# Reading a Helical Interface: Substitutions in a Minibinder Against an OmpH Family Protein

The binder covers a long helical surface of its target, where exposed aromatic and aliphatic side chains lie among lysines, arginines and acids, with a short loop at one edge. The target is an OmpH family outer membrane protein from Cytophagales. Every structure and every binding change described here was computed by a prediction model; nothing was measured in a laboratory.

Target sequence: MKKAGMIFILCACIAQSTLAQKFGYIDTDFILSKMPDAAKAQSEIDAFVGKWQNDIQARYAEVDKLSQDYRAEEILLTDEMKQQRLKAIEDKKKEAIDYNNKIFGYEGMLFLKKKELMQPLRDQIDEAVNKVAKTRKLEFVFDKASDLTMIYSDPRHDYSDYVLEELGLAGEGQENKDTPGGNTPNTDAPKTSNPPGTKRTNPPGAPKR

Starting binder sequence: ELARSFDRLEAEFKRFYDKMQRQMEEAFDDFVSGKDSKGGPEAFRKFLLQFQQEFNRQFNRWFFFR

Backbone model:
Amino acid sequence: MKKAGMIFILCACIAQSTLAQKFGYIDTDFILSKMPDAAKAQSEIDAFVGKWQNDIQARYAEVDKLSQDYRAEEILLTDEMKQQRLKAIEDKKKEAIDYNNKIFGYEGMLFLKKKELMQPLRDQIDEAVNKVAKTRKLEFVFDKASDLTMIYSDPRHDYSDYVLEELGLAGEGQENKDTPGGNTPNTDAPKTSNPPGTKRTNPPGAPKR
Amino acid sequence: ELARSFDRLEAEFKRFYDKMQRQMEEAFDDFVSGKDSKGGPEAFRKFLLQFQQEFNRQFNRWFFFR
């Protein structure tokens, strides 16, 4: 009995040791939504996309008008005149496609602009995650914004708020601070609350399957 | 194995760009020619929103790949 009880206690201690490893989760979309530089980057991207929407819509309208005029006048045209009109329509369509390819093509202006603005933000987050992982002794950190499928996420393993603290943004999500050991040294200013409604954190629908 | 995963992602990205270019060409053929003239400018605007969303999805896949 005493020997069997001591063996059981030892086995329990060993099992406890092997379960001491820790992992955590972050939500990079949520973290980005709280970074002022991300908001500025997104504003620049939105303005660029807004210009594209207006420009391509105008090019669509121009091609559409040429096409409508051709259809309305077609019966009055010689074969040579039809070929000239169809070529003009095709040339304007090609100009619109070429414009769009400059923006959305392989290594086009939008991809390069988003990469230039977003990559430093990702690097800052990665650095903060590394520091949080070392401080909290996390061996793995998963990102809800990636393609990783997550069936269940315990909020106690959500380290997004600690990452925000490391980035100097600690006033923005203190509810998750109940995990162990949290001082939140912030700059103390009451941030005039951007409540976390400025960007609704999606369910993880941003990652692809 | 990891190198194969990167090559697959690169190939998907190139196919994506080819797909987007074809989609814009088809939009000009379908919406401009009057074949589906119901809500022509509005239909094209809806196409542009979907086009933008598709690009954003692919960029985010690349951006969040870790």

The starting binder, a 66-residue minibinder, lays two helices on this surface. Helix 1 places Phe28 among the target's Ile56, Tyr60, Val63, Lys93, Ala96 and Ile97. Helix 2 contributes Phe44, Leu48, Phe51, Phe55 and Phe59, which run from the target's Ile56 and Trp52 to Phe111. Each variant below was built on the running best, which at first is this starting design.

## 1. E25Q + F44Y

The variant E25Q + F44Y was predicted to bind much more loosely than the running best, which was kept. On binder helix 1, Glu25 had packed on the target's Ile97; Gln25 made only marginal contact there. On helix 2, Phe44 had packed on Ile56, Gln57 and Tyr60. Tyr44 kept Ile56 and gained a hydrogen bond to Asn100, but the whole pose shifted, and binder Leu48 lost Trp52 and Ile56. The added hydroxyl probably suits this largely nonpolar spot poorly, though the two substitutions cannot be separated.

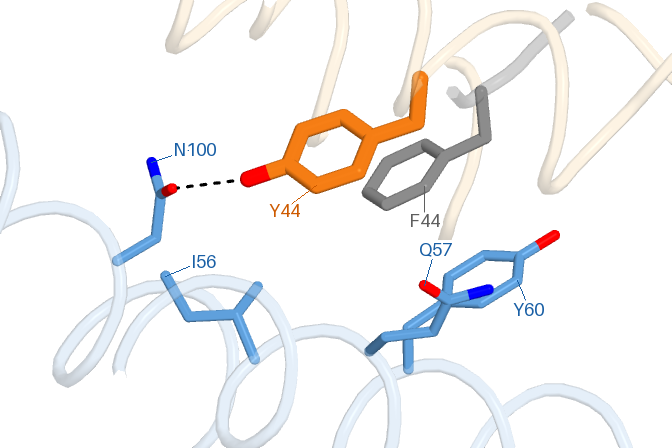
F44Y beside target residues Ile56, Gln57, Tyr60 and Asn100, with the old side chain in gray, the new one in orange and the target's residues in blue. Each close-up shows one of several predicted models, with close polar atoms joined by dashes; only those that persist from model to model count as bonds in the text.

## 2. F13L + F28K

F13L + F28K was probably a much worse binder, and the running best stayed. Phe13 had packed on the target's Phe111, and Phe28 had filled its six-residue site on helix 1. The model could not place this variant with confidence, so its new contacts cannot be read. A likely problem is Lys28, which would bring a positive charge to a mostly nonpolar site that already holds the target's Lys93.

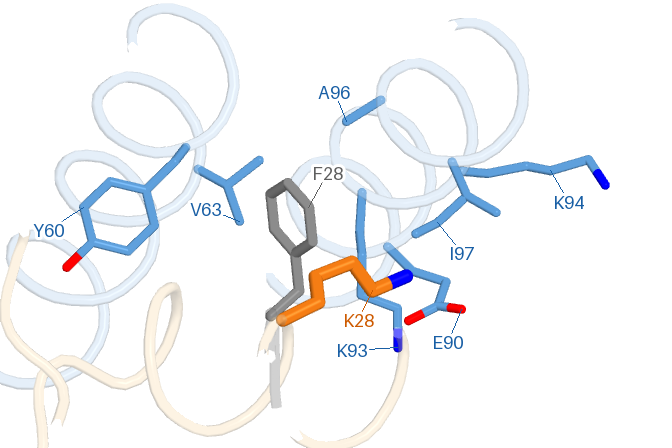
F28K laid onto the earlier design's pose, near target residues Tyr60, Val63, Glu90, Lys93, Lys94, Ala96 and Ile97.

## 3. F28L + F44M

For F28L + F44M, the model expected binding to fall sharply, so the running best was unchanged. Leu28 kept Tyr60, Lys93 and Ile97 but lost Ile56, Val63 and Ala96. Met44 held only Tyr60 of the three residues Phe44 had touched. Nearby, binder Gly40 and Pro41 also lost their contacts with Tyr60. Both new side chains are nonpolar, so the loss probably reflects missing aromatic bulk rather than polarity.

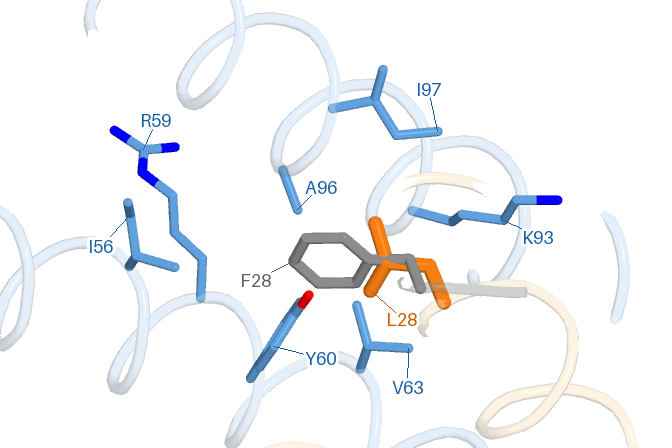
F28L near target residues Ile56, Arg59, Tyr60, Val63, Lys93, Ala96 and Ile97.

## 4. F28V + F44M

The variant F28V + F44M was predicted to be a far looser binder than the running best, which again stood. Val28, smaller still, reached only Tyr60 and Lys93, while Met44 had no steady contact with the target. Binder Leu48 gained Gln53 but lost Ile56. The short valine probably left much of the Phe28 site unfilled, although F44M may have contributed as well.

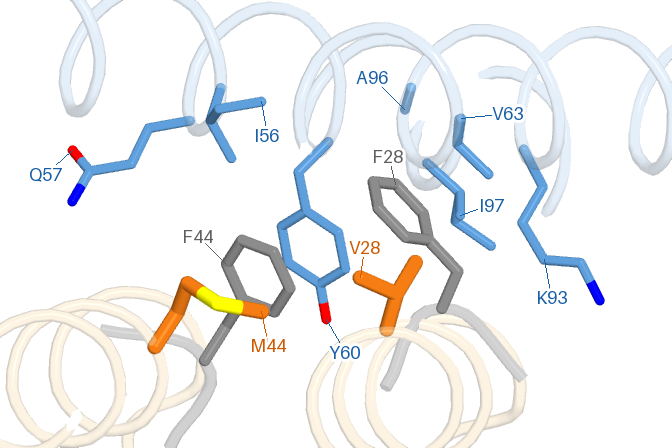
F28V and F44M near target residues Ile56, Gln57, Tyr60, Val63, Lys93, Ala96 and Ile97.

## 5. F31A + V32I

F31A + V32I was probably a better binder, and it became the running best. Phe31, near the end of helix 1, had packed on the target's Tyr60; Ala31 still touched Tyr60, added Asp64, and formed a backbone hydrogen bond to Arg71. Val32 had packed on Tyr60, Val63 and Asp64. Ile32 kept Val63 and turned to Ile89 and Lys93, also with a backbone hydrogen bond to Arg71. Isoleucine's extra carbon plausibly suits the nonpolar Val63 and Ile89, but the gain belongs to the pair.

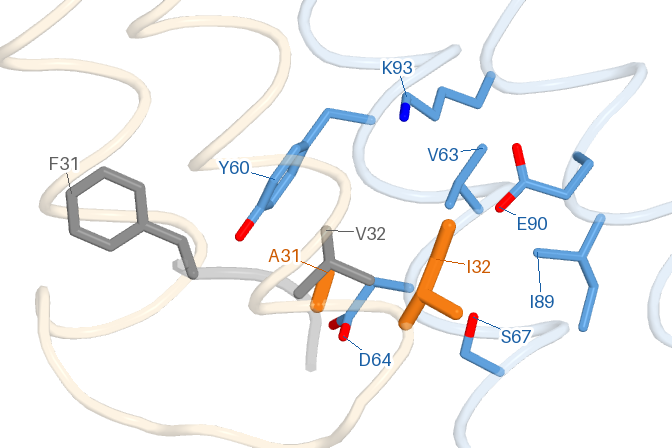
F31A and V32I, with the old binder laid onto the new pose, near target residues Tyr60, Val63, Asp64, Ser67, Ile89, Glu90 and Lys93.

## 6. R45K + N56Q

For R45K + N56Q, the model expected binding to hold about level, and the running best was retained. On helix 2, Arg45 had packed on the target's Gln57; Lys45 touched Gln53 and Gln57 only lightly. Asn56 had a hydrogen bond to Lys114, which Gln56 kept while adding packing there and a hydrogen bond to Gln42. Both substitutions preserve charge or polarity, which may be why so little changed.

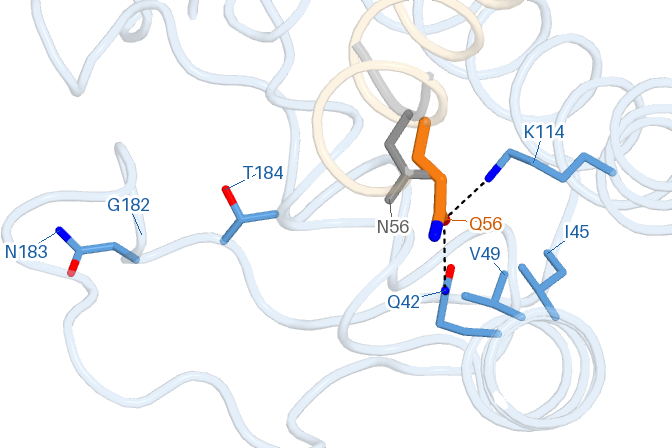
N56Q near target residues Gln42, Ile45, Val49, Lys114, Gly182, Asn183 and Thr184.

## 7. I32S + F44Y

The variant I32S + F44Y was predicted to bind much more loosely than the running best, which did not change. Ser32 lost the packing on Val63 and Ile89 that Ile32 had supplied. It kept Lys93, adding a hydrogen bond, and its backbone bonded to Ser67 instead of Arg71. Tyr44 kept Ile56 and Tyr60 but lost Gln57. A small polar serine probably cannot replace isoleucine's nonpolar contacts, though F44Y may share the cost.

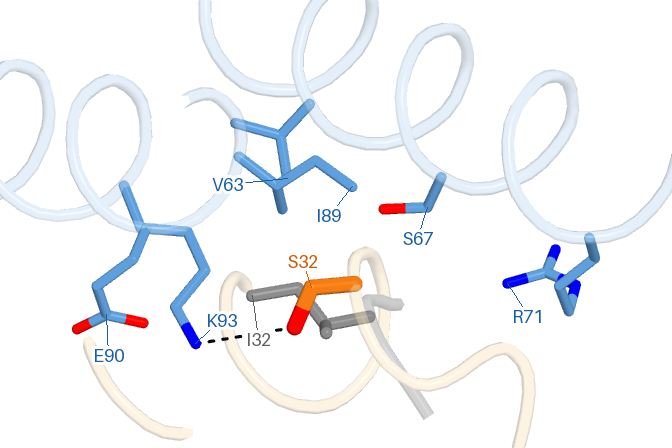
I32S near target residues Val63, Ser67, Arg71, Ile89, Glu90 and Lys93.

## 8. F6R + Y17A

F6R + Y17A was probably a better binder, and it replaced the running best. Residue 6, on helix 1, had no steady target contact as either phenylalanine or arginine. Tyr17 had packed on Asn101, Phe104 and Gly105 and hydrogen-bonded to Asn101; Ala17 kept Gly105 and met Tyr106. Elsewhere, binder Phe28 regained Ile56. Direct contacts at the two sites do not explain the gain, and neither substitution can claim it alone.

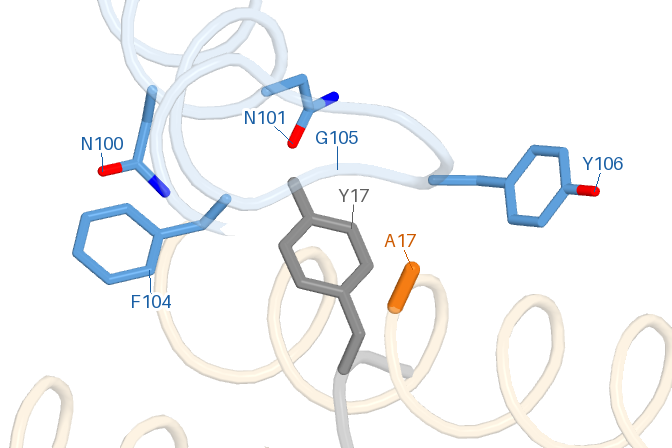
Y17A near target residues Asn100, Asn101, Phe104, Gly105 and Tyr106.

## 9. F44L + Q52H

For F44L + Q52H, the model expected binding to fall, so the running best remained. Leu44 kept Gln57 and Tyr60 but lost Ile56. Gln52, further along helix 2, had packed on the target's Trp52 and hydrogen-bonded to Gln53; His52 gave up both and packed on Val49. Binder Phe28 also lost Ile56. Leucine is nonpolar but lacks an aromatic ring, a plausible part of the loss, with Q52H a possible contributor.

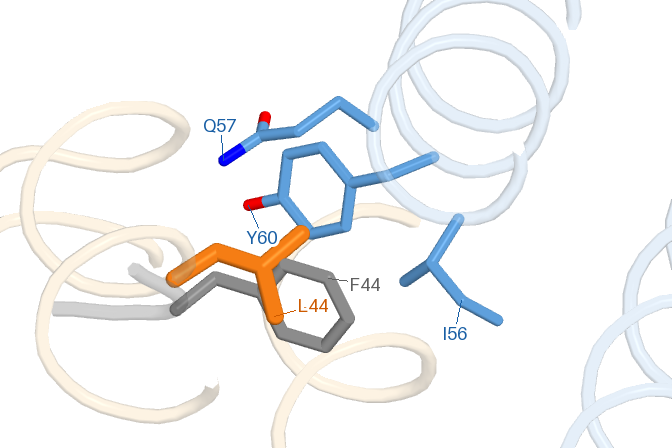
F44L near target residues Ile56, Gln57 and Tyr60.

## 10. F44M + N60D

The variant F44M + N60D was predicted to be a looser binder than the running best, which was kept. Met44 packed only on Tyr60, losing Ile56 and Gln57. Residue 60 made no steady target contact before or after. New polar contacts appeared on helix 1, including a salt bridge from binder Glu25 to Lys93, yet they did not offset the decline. Lost aromatic packing at residue 44 is the likelier cause, though not an isolated one.

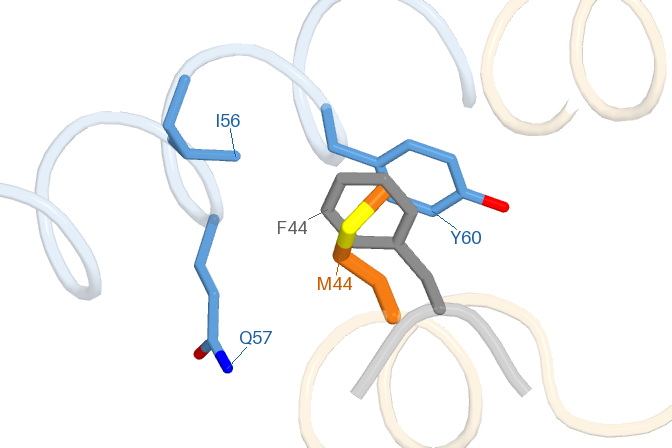
F44M near target residues Ile56, Gln57 and Tyr60.

## 11. K14R + Q52S

K14R + Q52S was probably a neutral change, and the running best stayed in place. Arg14 kept the positive charge of Lys14 and its packing on the target's Tyr106. Ser52 still packed on Trp52 but lost the hydrogen bond to Gln53. Binder Asp36 gained a hydrogen bond to Tyr60. The hydrogen bond from Gln52 therefore seems dispensable, unless other changes compensated for it.

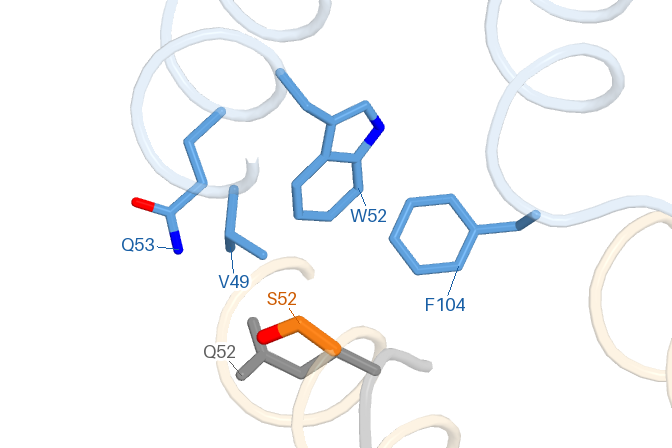
Q52S near target residues Val49, Trp52, Gln53 and Phe104.

## 12. F59D + F64L

For F59D + F64L, the model expected binding to fall, and the running best was unchanged. Near the end of helix 2, Phe59 had packed on Phe111, Lys114 and Lys115. Asp59 formed a salt bridge with Lys114 but lost the other two. Leu64 made only slight contact with Arg122, on which Phe64 had packed. Binder Phe13 and Phe55 also lost Phe111. One salt bridge probably did not repay the lost nonpolar packing.

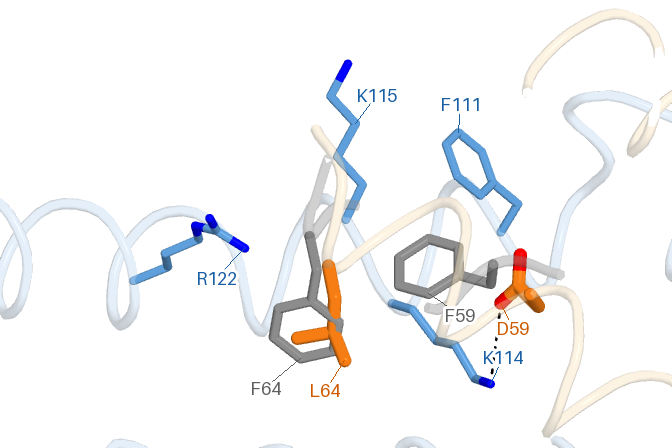
F59D and F64L near target residues Phe111, Lys114, Lys115 and Arg122.

## 13. F44M + Q52S

The variant F44M + Q52S was predicted to bind more loosely than the running best, which stood. Met44 kept Gln57 and Tyr60 but lost Ile56, while Ser52 had only faint contact with Val49, Trp52 and Gln53. Because Q52S had been part of a neutral pair with K14R, the decline points towards F44M, though that comparison is indirect.

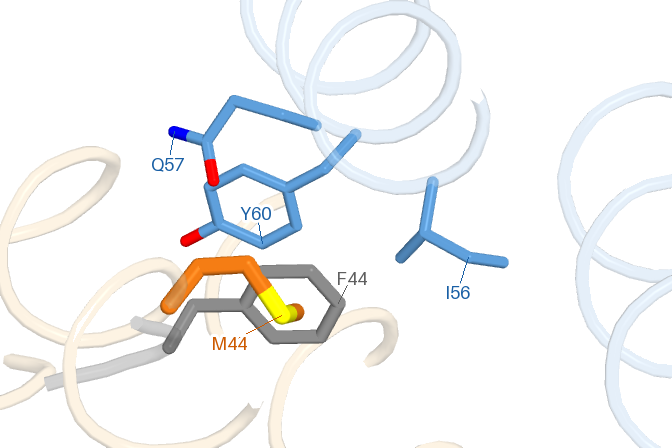
F44M near target residues Ile56, Gln57 and Tyr60.

## 14. A17S + F44D

A17S + F44D was probably a worse binder, so the running best was retained. Ser17 kept Gly105 and exchanged packing on Tyr106 for a hydrogen bond to its backbone. Asp44 lost Ile56 and Gln57 and barely met Tyr60. A negative charge is a poor substitute for an aromatic ring at this site, so F44D is the likelier cause, though the pair was not separated.

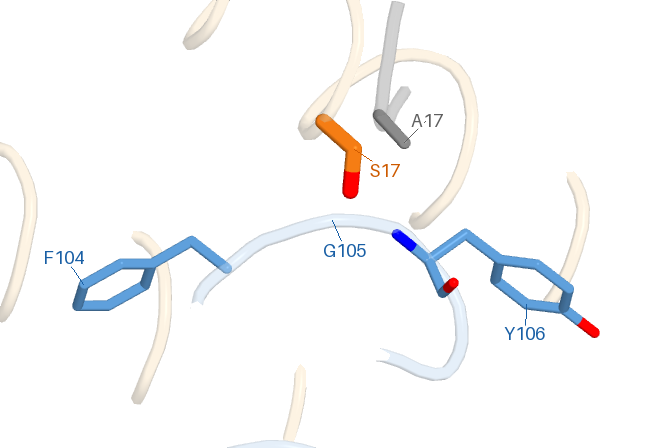
A17S near target residues Phe104, Gly105 and Tyr106.

## 15. L48W + F63Y

For L48W + F63Y, the model expected binding to fall sharply, and the running best did not change. Leu48, in the middle of helix 2, had packed on Trp52, Ile56 and Gln57. Trp48 met Val49, Gln53 and Phe104 instead, with a hydrogen bond to Gln53. Tyr63 kept Gln119 and Arg122 but lost Met118. Binder Phe51 lost Trp52 and Asn100, perhaps because the larger tryptophan disturbed its neighbours.

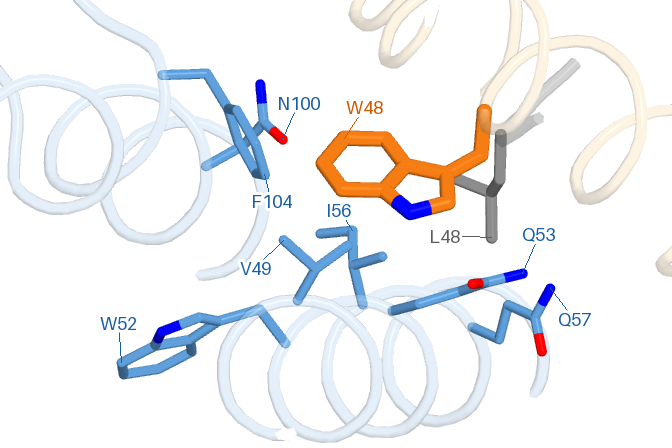
L48W near target residues Val49, Trp52, Gln53, Ile56, Gln57, Asn100 and Phe104.

## The Final Design

The overall best was the variant from the eighth trial, carrying F6R, Y17A, F31A and V32I. It was predicted to bind better than the starting design, with a confidently modelled interface.

Final binder sequence: ELARSRDRLEAEFKRFADKMQRQMEEAFDDAISGKDSKGGPEAFRKFLLQFQQEFNRQFNRWFFFR

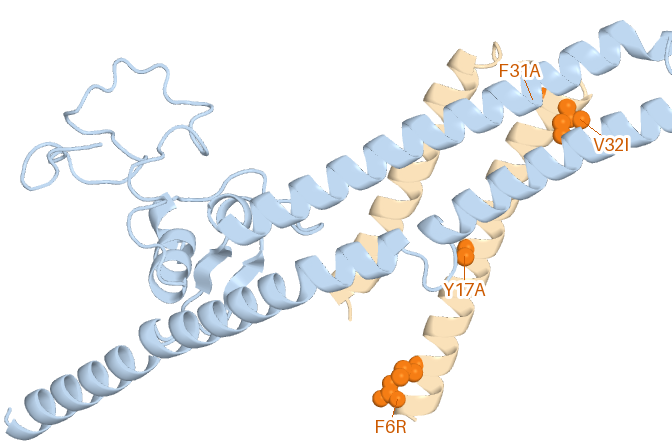
The whole final complex, with the target in pale blue, the binder in pale orange and the side chains that differ from the start as orange spheres.

## What This Target Wants from a Binder

The predictions favor a nonpolar, mostly aromatic core. Phenylalanine is the side chain to keep at binder residue 28, where lysine, leucine and valine all appeared in much weaker variants, and at residue 44, where tyrosine, methionine, leucine and aspartate all accompanied losses. Every one of those variants carried a second substitution, so the pattern is stronger than any single case.

Residue 32 favors a branched nonpolar side chain: isoleucine came in with a gain, serine with a large loss. Leucine at residue 48 and phenylalanine at residue 59 also look worth keeping, each on the evidence of one paired variant. Near the target's Gly105 and Tyr106, a small alanine at residue 17 was accepted, and residue 31 likewise did not need its aromatic ring.

The edges are more forgiving. Exchanges that preserved charge or polarity at residues 14, 45 and 56 had little predicted effect, and serine at residue 52 was tolerated in one pairing. What to avoid is placing charge or extra polarity in the core, trimming its aromatic rings, or counting on one new hydrogen bond or salt bridge to repay lost packing.